Student: The target is 4,5-dioxygenase from Bacterioplanes sanyensis.

Target sequence: MIREDFHAHVYFDLEAIDTARQVNQQAIEQLACARISTLREREVGPHTKPMFEVVFATENREHVVQWLEQNRQGLSVLVHPVTDDDYLAHTDGAVWLGQPLALKLETLR

Starting binder: SERELVEYYLYLFRRAYRRGDREAAERFFDKYDQALYRYRQRYGNDEEFNRFSDRADSEYFARR

Here is the predicted structure of the unmutated complex.
Amino acid sequence: MIREDFHAHVYFDLEAIDTARQVNQQAIEQLACARISTLREREVGPHTKPMFEVVFATENREHVVQWLEQNRQGLSVLVHPVTDDDYLAHTDGAVWLGQPLALKLETLR
Amino acid sequence: SERELVEYYLYLFRRAYRRGDREAAERFFDKYDQALYRYRQRYGNDEEFNRFSDRADSEYFARR
């Protein structure tokens, strides 16, 4: 069972969905320490672009983040802790790989 | 059947979600997500599932 201590969201535009599929498949094959969702091809929750989610435990954070930095192929990635304050987790608690994106923060308050 | 498997995990996810059981909801959503993906790979997009998957996604990802 993978503890849900962090989420990462790997964003893509639909025009780049083939890149996202490749990154997603590589994550499934290479990040055994994480739970990897399939692609969401529309906006859901606070996310302003299509994305897939990576869930991982604190002890694996350095490895997972390093993997994402090396393998995201230019896609933006949000990494945030899972805490009781979702707004803070997605703002002050968040780390971006690549270009930061706008989030729908109002629903997190 | 593969369709029944998708429906089963969706049911379990929603039950866990209604109860506020975050750990179970995550587990069953993951199983649902993978089962639906496999179903669509084999049988194509089933528009009957689109409403259910949109609702499940909206519920699961609302604050993630």

All binding effects and structures here come from computer prediction, not laboratory measurement.

What does editing the binder with Glu26Arg/Asp30Leu/Asp54Glu/Arg64Asp do?

Tutor: Predicted binding is greatly reduced. Position 64 loses salt bridges to target Glu4 and Glu53 and brings a negative charge near target Asp86, a likely repulsion. Position 54 stays acidic, yet loses its bridge to target Arg42.

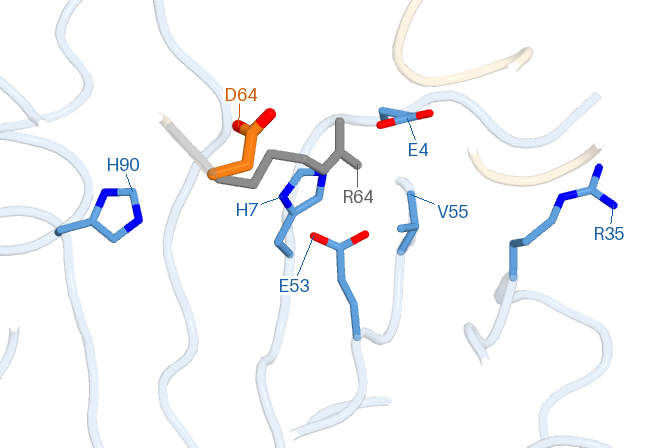
Arg64Asp near target Glu4, His7 and Glu53, with the old side chain gray, the new orange and target residues blue. Each close-up shows one of several predicted models, with close polar atoms joined by dashes; the text goes by what most predictions agree on, which may be fewer bonds.

Student: What about Asp30Gln/Ser58Asn/Tyr60His/Arg63Asn?

Tutor: It is computed to be unfavorable. Binder Gln30 gains a hydrogen bond to target Arg35, but the shorter, neutral residue at 63 loses its salt bridge to target Asp86 and hydrogen bonds to the target backbone at Thr107 and Leu108.

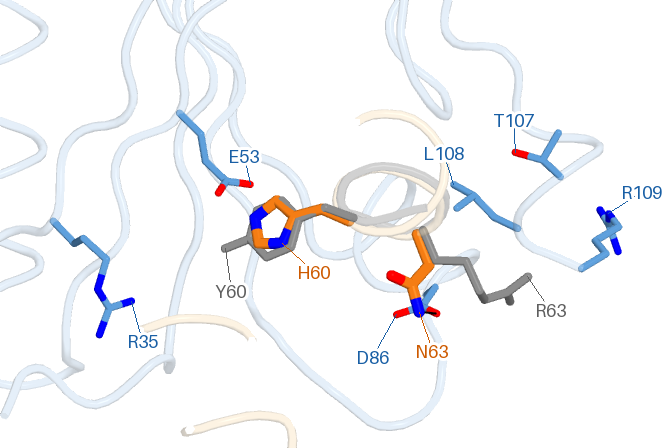
Arg63Asn/Tyr60His near target Glu53, Asp86 and Leu108.

Student: And Glu26Phe/Arg27Glu/Ser58Asp?

Tutor: Predicted binding is improved, making this the working design. Binder Phe26 removes a negative charge beside target Glu4 and adds packing against target Val55. The new acids at 27 and 58 form salt bridges with target Arg35 and Arg42, respectively. Any of the three may contribute.

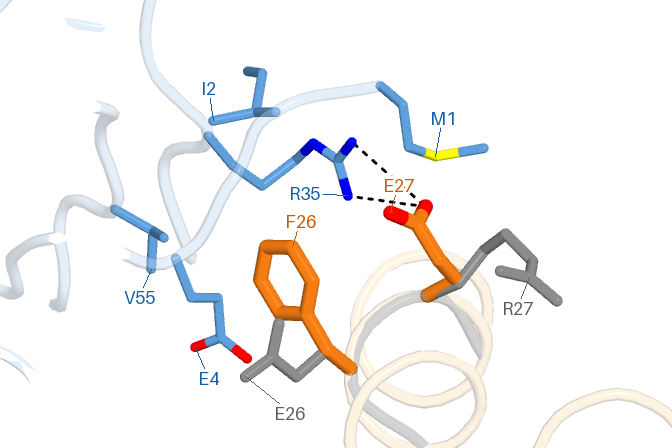
Glu26Phe/Arg27Glu near target Glu4, Arg35 and Val55.

Student: How does Asp33Asn/Asp57Ala/Arg63Leu fare?

Tutor: It is far less likely to bind, by the model. No reliable placement emerges, so the new contacts are unknown. The edits remove two acids that paired with target Arg40 and the arginine that paired with target Asp86.

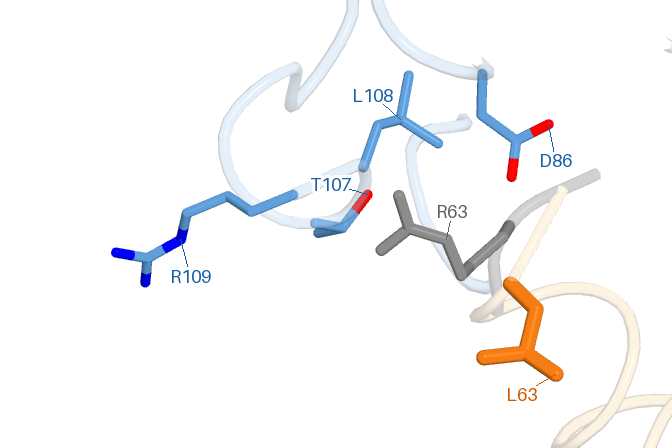
Arg63Leu with target Asp86, Thr107 and Leu108.

Student: What happens with Phe29Ala/Asp30Ser/Asp54Leu/Arg63Tyr?

Tutor: The modelled interaction gets much weaker. Neutral residues at 30, 54 and 63 give up salt bridges to target Arg35, Arg42 and Asp86, which the remaining packing probably cannot replace.

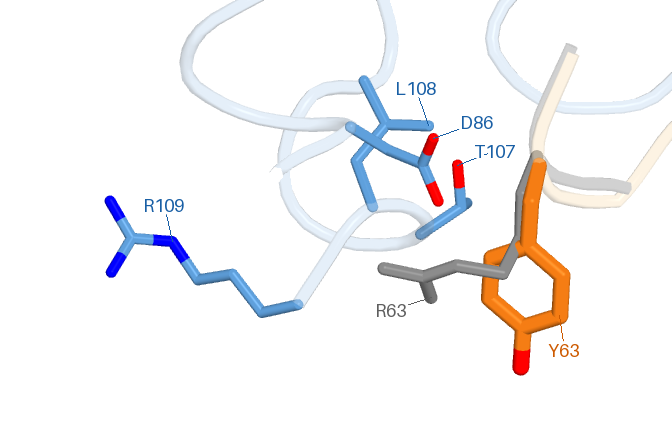
Arg63Tyr near target Asp86, Thr107 and Leu108.

Student: And Leu10Ile/Tyr11Ala/Arg22Lys/Phe52Leu?

Tutor: Predicted binding is essentially unchanged, so the working design stays. Binder Arg22 only grazed the target, and none of the four replacements makes a lasting contact.

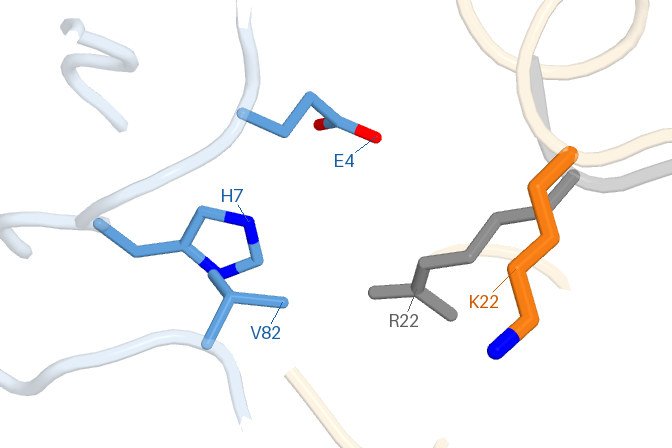
Arg22Lys with target Glu4, His7 and Val82.

Student: What of Leu10Ile/Arg19Ala/Asp30Thr/Phe49Leu?

Tutor: This is predicted to stabilize the complex, and all four edits join the working design. Position 30 trades its salt bridge with target Arg35 for a hydrogen bond, while binder Phe29 settles against target Arg35, Ser37 and Arg40. The other edited positions lack steady target contacts, making the threonine a plausible but unproven cause.

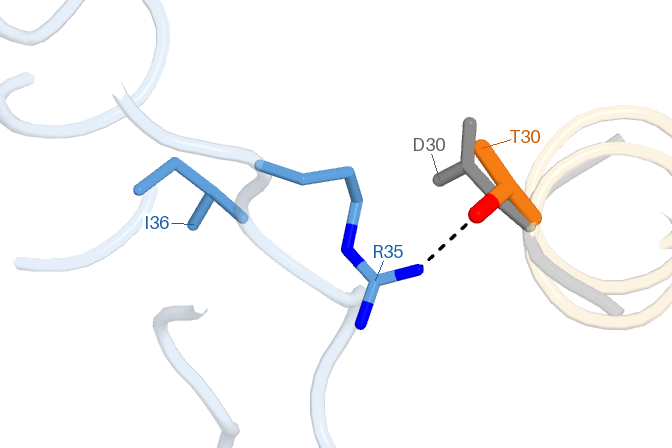
Asp30Thr near target Arg35 and Ile36.

Student: How about Arg22Lys/Glu27Tyr/Thr30Asn/Tyr39Phe?

Tutor: It is computed to be roughly neutral and is not kept. Binder Asn30 preserves the hydrogen bond to target Arg35, while binder Tyr27 touches target Met1 without evident benefit.

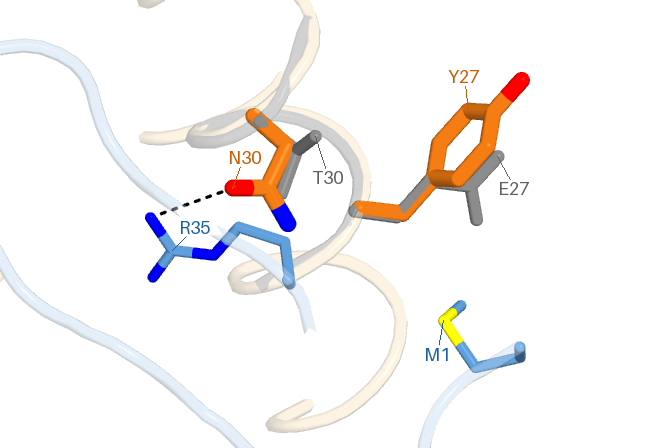
Thr30Asn/Glu27Tyr near target Met1 and Arg35.

Student: And Arg22Glu/Phe29Leu/Asp54Glu/Tyr60Glu?

Tutor: Predicted binding is sharply reduced. Position 60 loses hydrogen bonds to target Arg35 and Glu53, position 29 retains only target Arg40, and glutamate at 54 again misses the salt bridge to target Arg42. Binder Glu22 may also repel target Glu4.

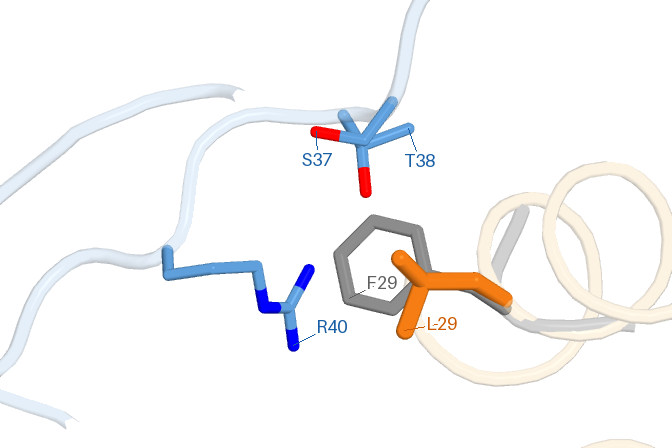
Phe29Leu near target Ser37 and Arg40, with the old binder overlaid on the new pose.

Student: What does Phe29Asp/Asp33Tyr/Tyr60His/Arg64Asn do?

Tutor: It is predicted to destabilize the complex severely. The binder shifts, and its Asp29 takes over the bonds that its Asp33 made with target Thr38 and Arg40. Meanwhile, position 60 loses its hydrogen bonds and 64 both salt bridges.

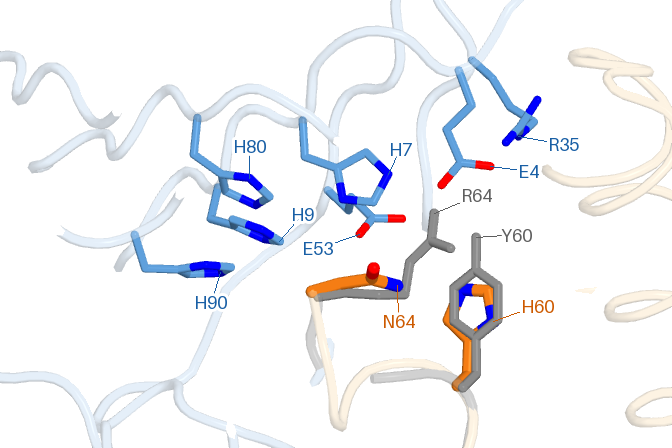
Arg64Asn/Tyr60His near target Glu4, Arg35 and Glu53.

Student: And Phe26Trp/Thr30Trp/Ala62His?

Tutor: The modelled interaction gets weaker. The larger rings add packing against target Ile2, Ile36 and Thr107, but target Arg35 loses hydrogen bonds from binder positions 30 and 60. The extra contact apparently does not compensate.

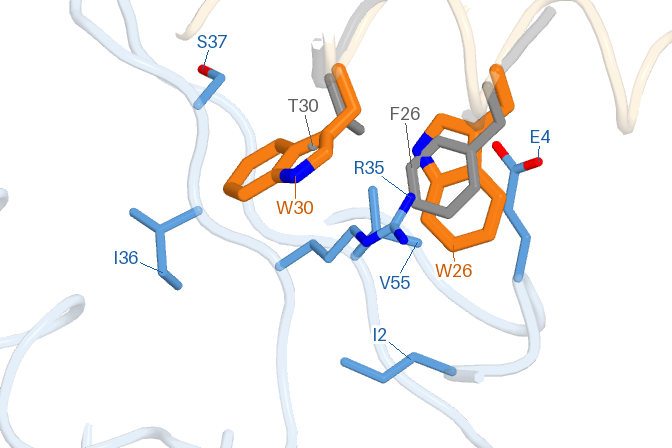
Phe26Trp/Thr30Trp near target Ile2, Arg35 and Ile36.

Student: How does Phe29Met/Asp33Ser/Arg63Tyr compare?

Tutor: This candidate is less likely to bind, by the model. Binder Ser33 hydrogen-bonds to target Arg40 but loses the salt bridge and the bonds to target Thr38. Position 29 loses most of its packing, and 63 keeps only a contact with target Leu108.

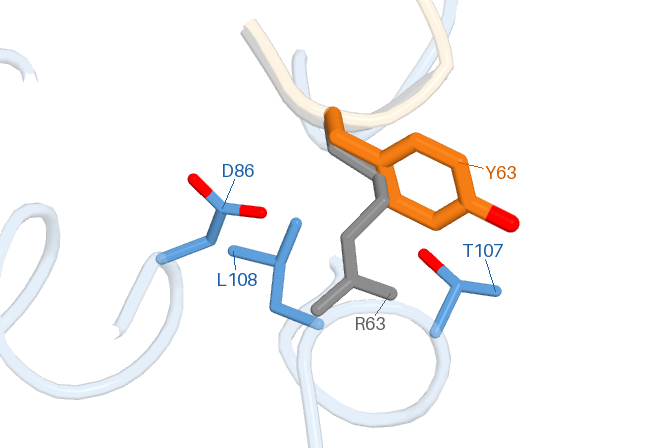
Arg63Tyr near target Asp86, Thr107 and Leu108.

Student: What about Arg22Lys/Phe29Leu/Asp54His/Ala62Leu?

Tutor: Predicted binding is reduced. The backbone at 62 gains a hydrogen bond to target Thr107, but position 54 loses its salt bridge to target Arg42, and leucine at 29 scarcely reaches the surface the ring covered.

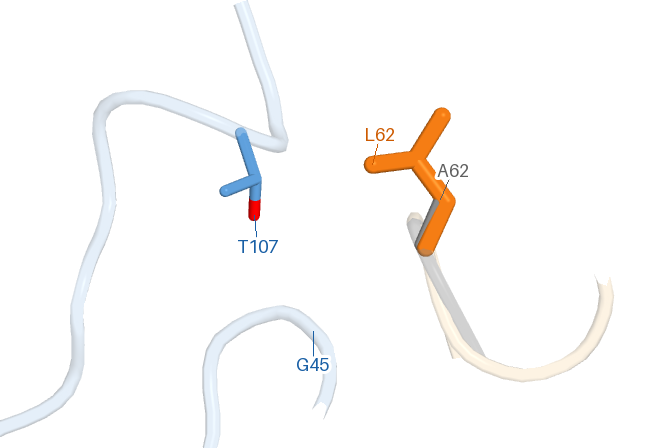
Ala62Leu near target Gly45 and Thr107.

Student: And Asp33Asn/Phe61Trp/Arg64Gln?

Tutor: That is computed to be strongly unfavorable. The neutral amides keep some hydrogen bonding but forfeit salt bridges to target Arg40, Glu4 and Glu53. This probably outweighs binder Trp61's added contact with target Ser37.

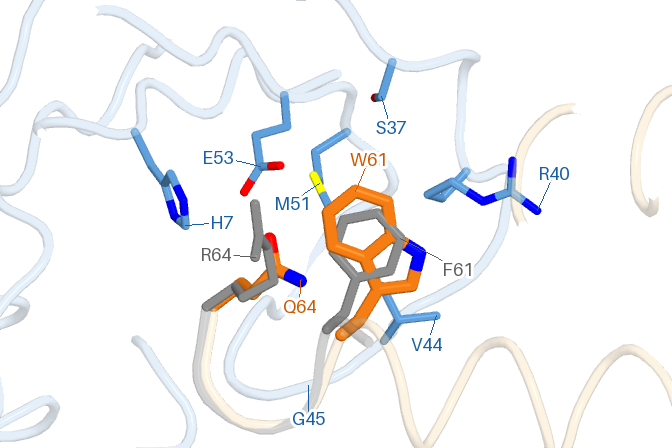
Arg64Gln/Phe61Trp near target His7, Ser37 and Glu53.

Student: What comes of Phe29Trp/Phe61Tyr/Arg63Asn?

Tutor: The modelled interaction stays about the same, and the working design stands. Both aromatic replacements preserve most or all of their packing. Position 63 loses its bridge to target Asp86, and binder Arg64 its bridge to target Glu53. The contacts do not explain why those losses are tolerated.

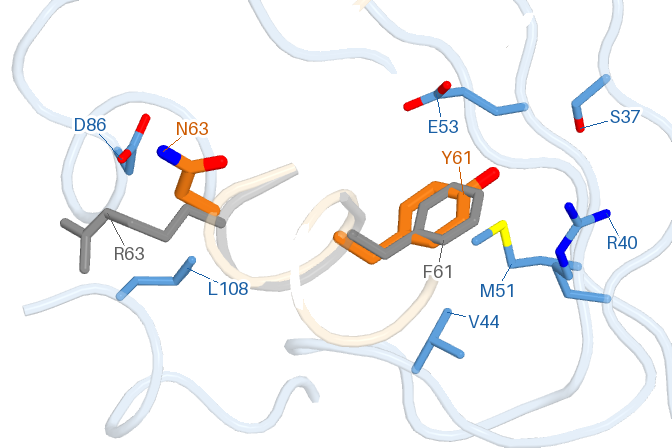
Phe61Tyr/Arg63Asn near target Val44, Met51 and Asp86.

Student: And Arg22Gln/Asp54Thr/Arg64Tyr?

Tutor: These edits are predicted to destabilize the complex. Binder Tyr64 rests against target His7, His80 and Val82, but positions 54 and 64 lose their salt bridges, and binder Phe29 loses its packing.

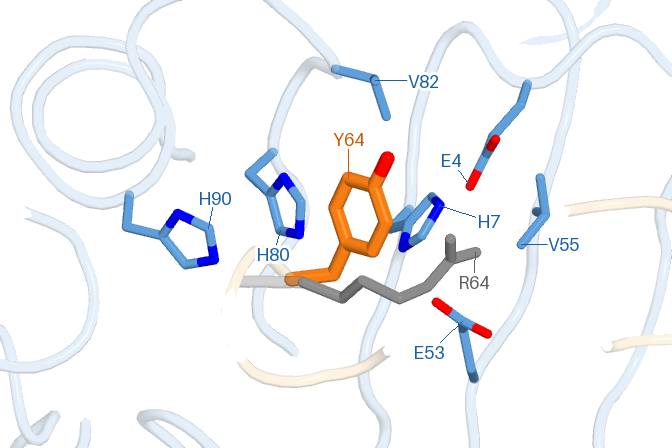
Arg64Tyr near target His7, His80 and Val82.

Student: How about Phe26Gly/Phe29Leu/Arg64Lys?

Tutor: Predicted binding is much reduced. Lysine keeps the bridge to target Glu4 but not to target Glu53. Removing both rings also strips packing around target Arg35, so the lysine cannot take all the blame.

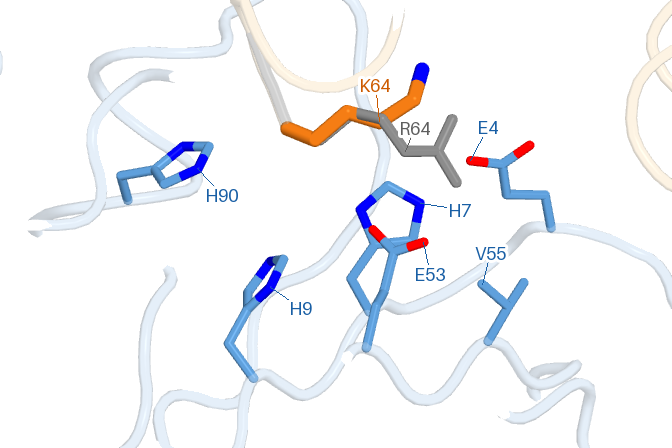
Arg64Lys near target Glu4, His7 and Glu53.

Student: Which design is best overall?

Tutor: The one carrying Glu26Phe/Arg27Glu/Ser58Asp and Leu10Ile/Arg19Ala/Asp30Thr/Phe49Leu. Its predicted binding is improved over the start, and its interface is confidently modelled.

Final sequence: SERELVEYYIYLFRRAYRAGDREAAFEFFTKYDQALYRYRQRYGNDEELNRFSDRADDEYFARR

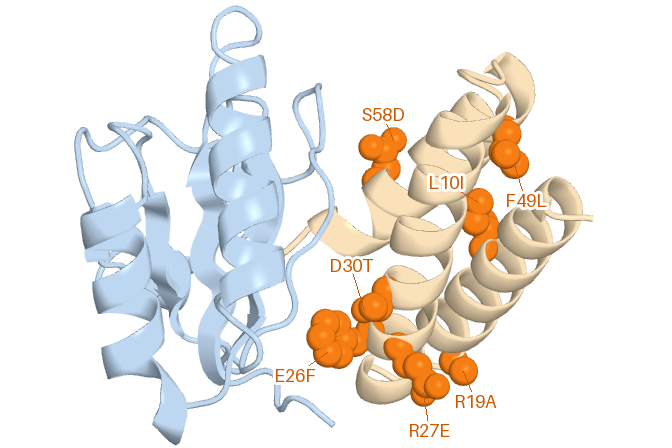
The final complex, with the target pale blue, the binder pale orange and side chains that differ from the start as orange spheres.

Student: What does this target want from a binder?

Tutor: The edits come in groups, so individual roles are inferred. The predictions favor aspartates facing the target's arginines: binder 33 and 57 for Arg40, and 54 and 58 for Arg42. Around target Arg35, they favor aromatic rings at 26 and 29, a compact hydrogen-bonding residue such as threonine or asparagine at 30, and tyrosine at 60. Phenylalanine or tyrosine at 61 covers the hydrophobic target residues Val44 and Met51.

At the binder's tail, they favor Arg64, whose side chain pairs with target Glu4 and Glu53 while its backbone bonds to target His9, His80 and His90. Binder Arg63 suits target Asp86, though one candidate tolerates asparagine there.

The predictions argue against replacing binder Asp33, Asp54 or Arg64, removing the rings at 26 and 29, placing acids beside the target's acids, and adding bulk at the expense of hydrogen bonds.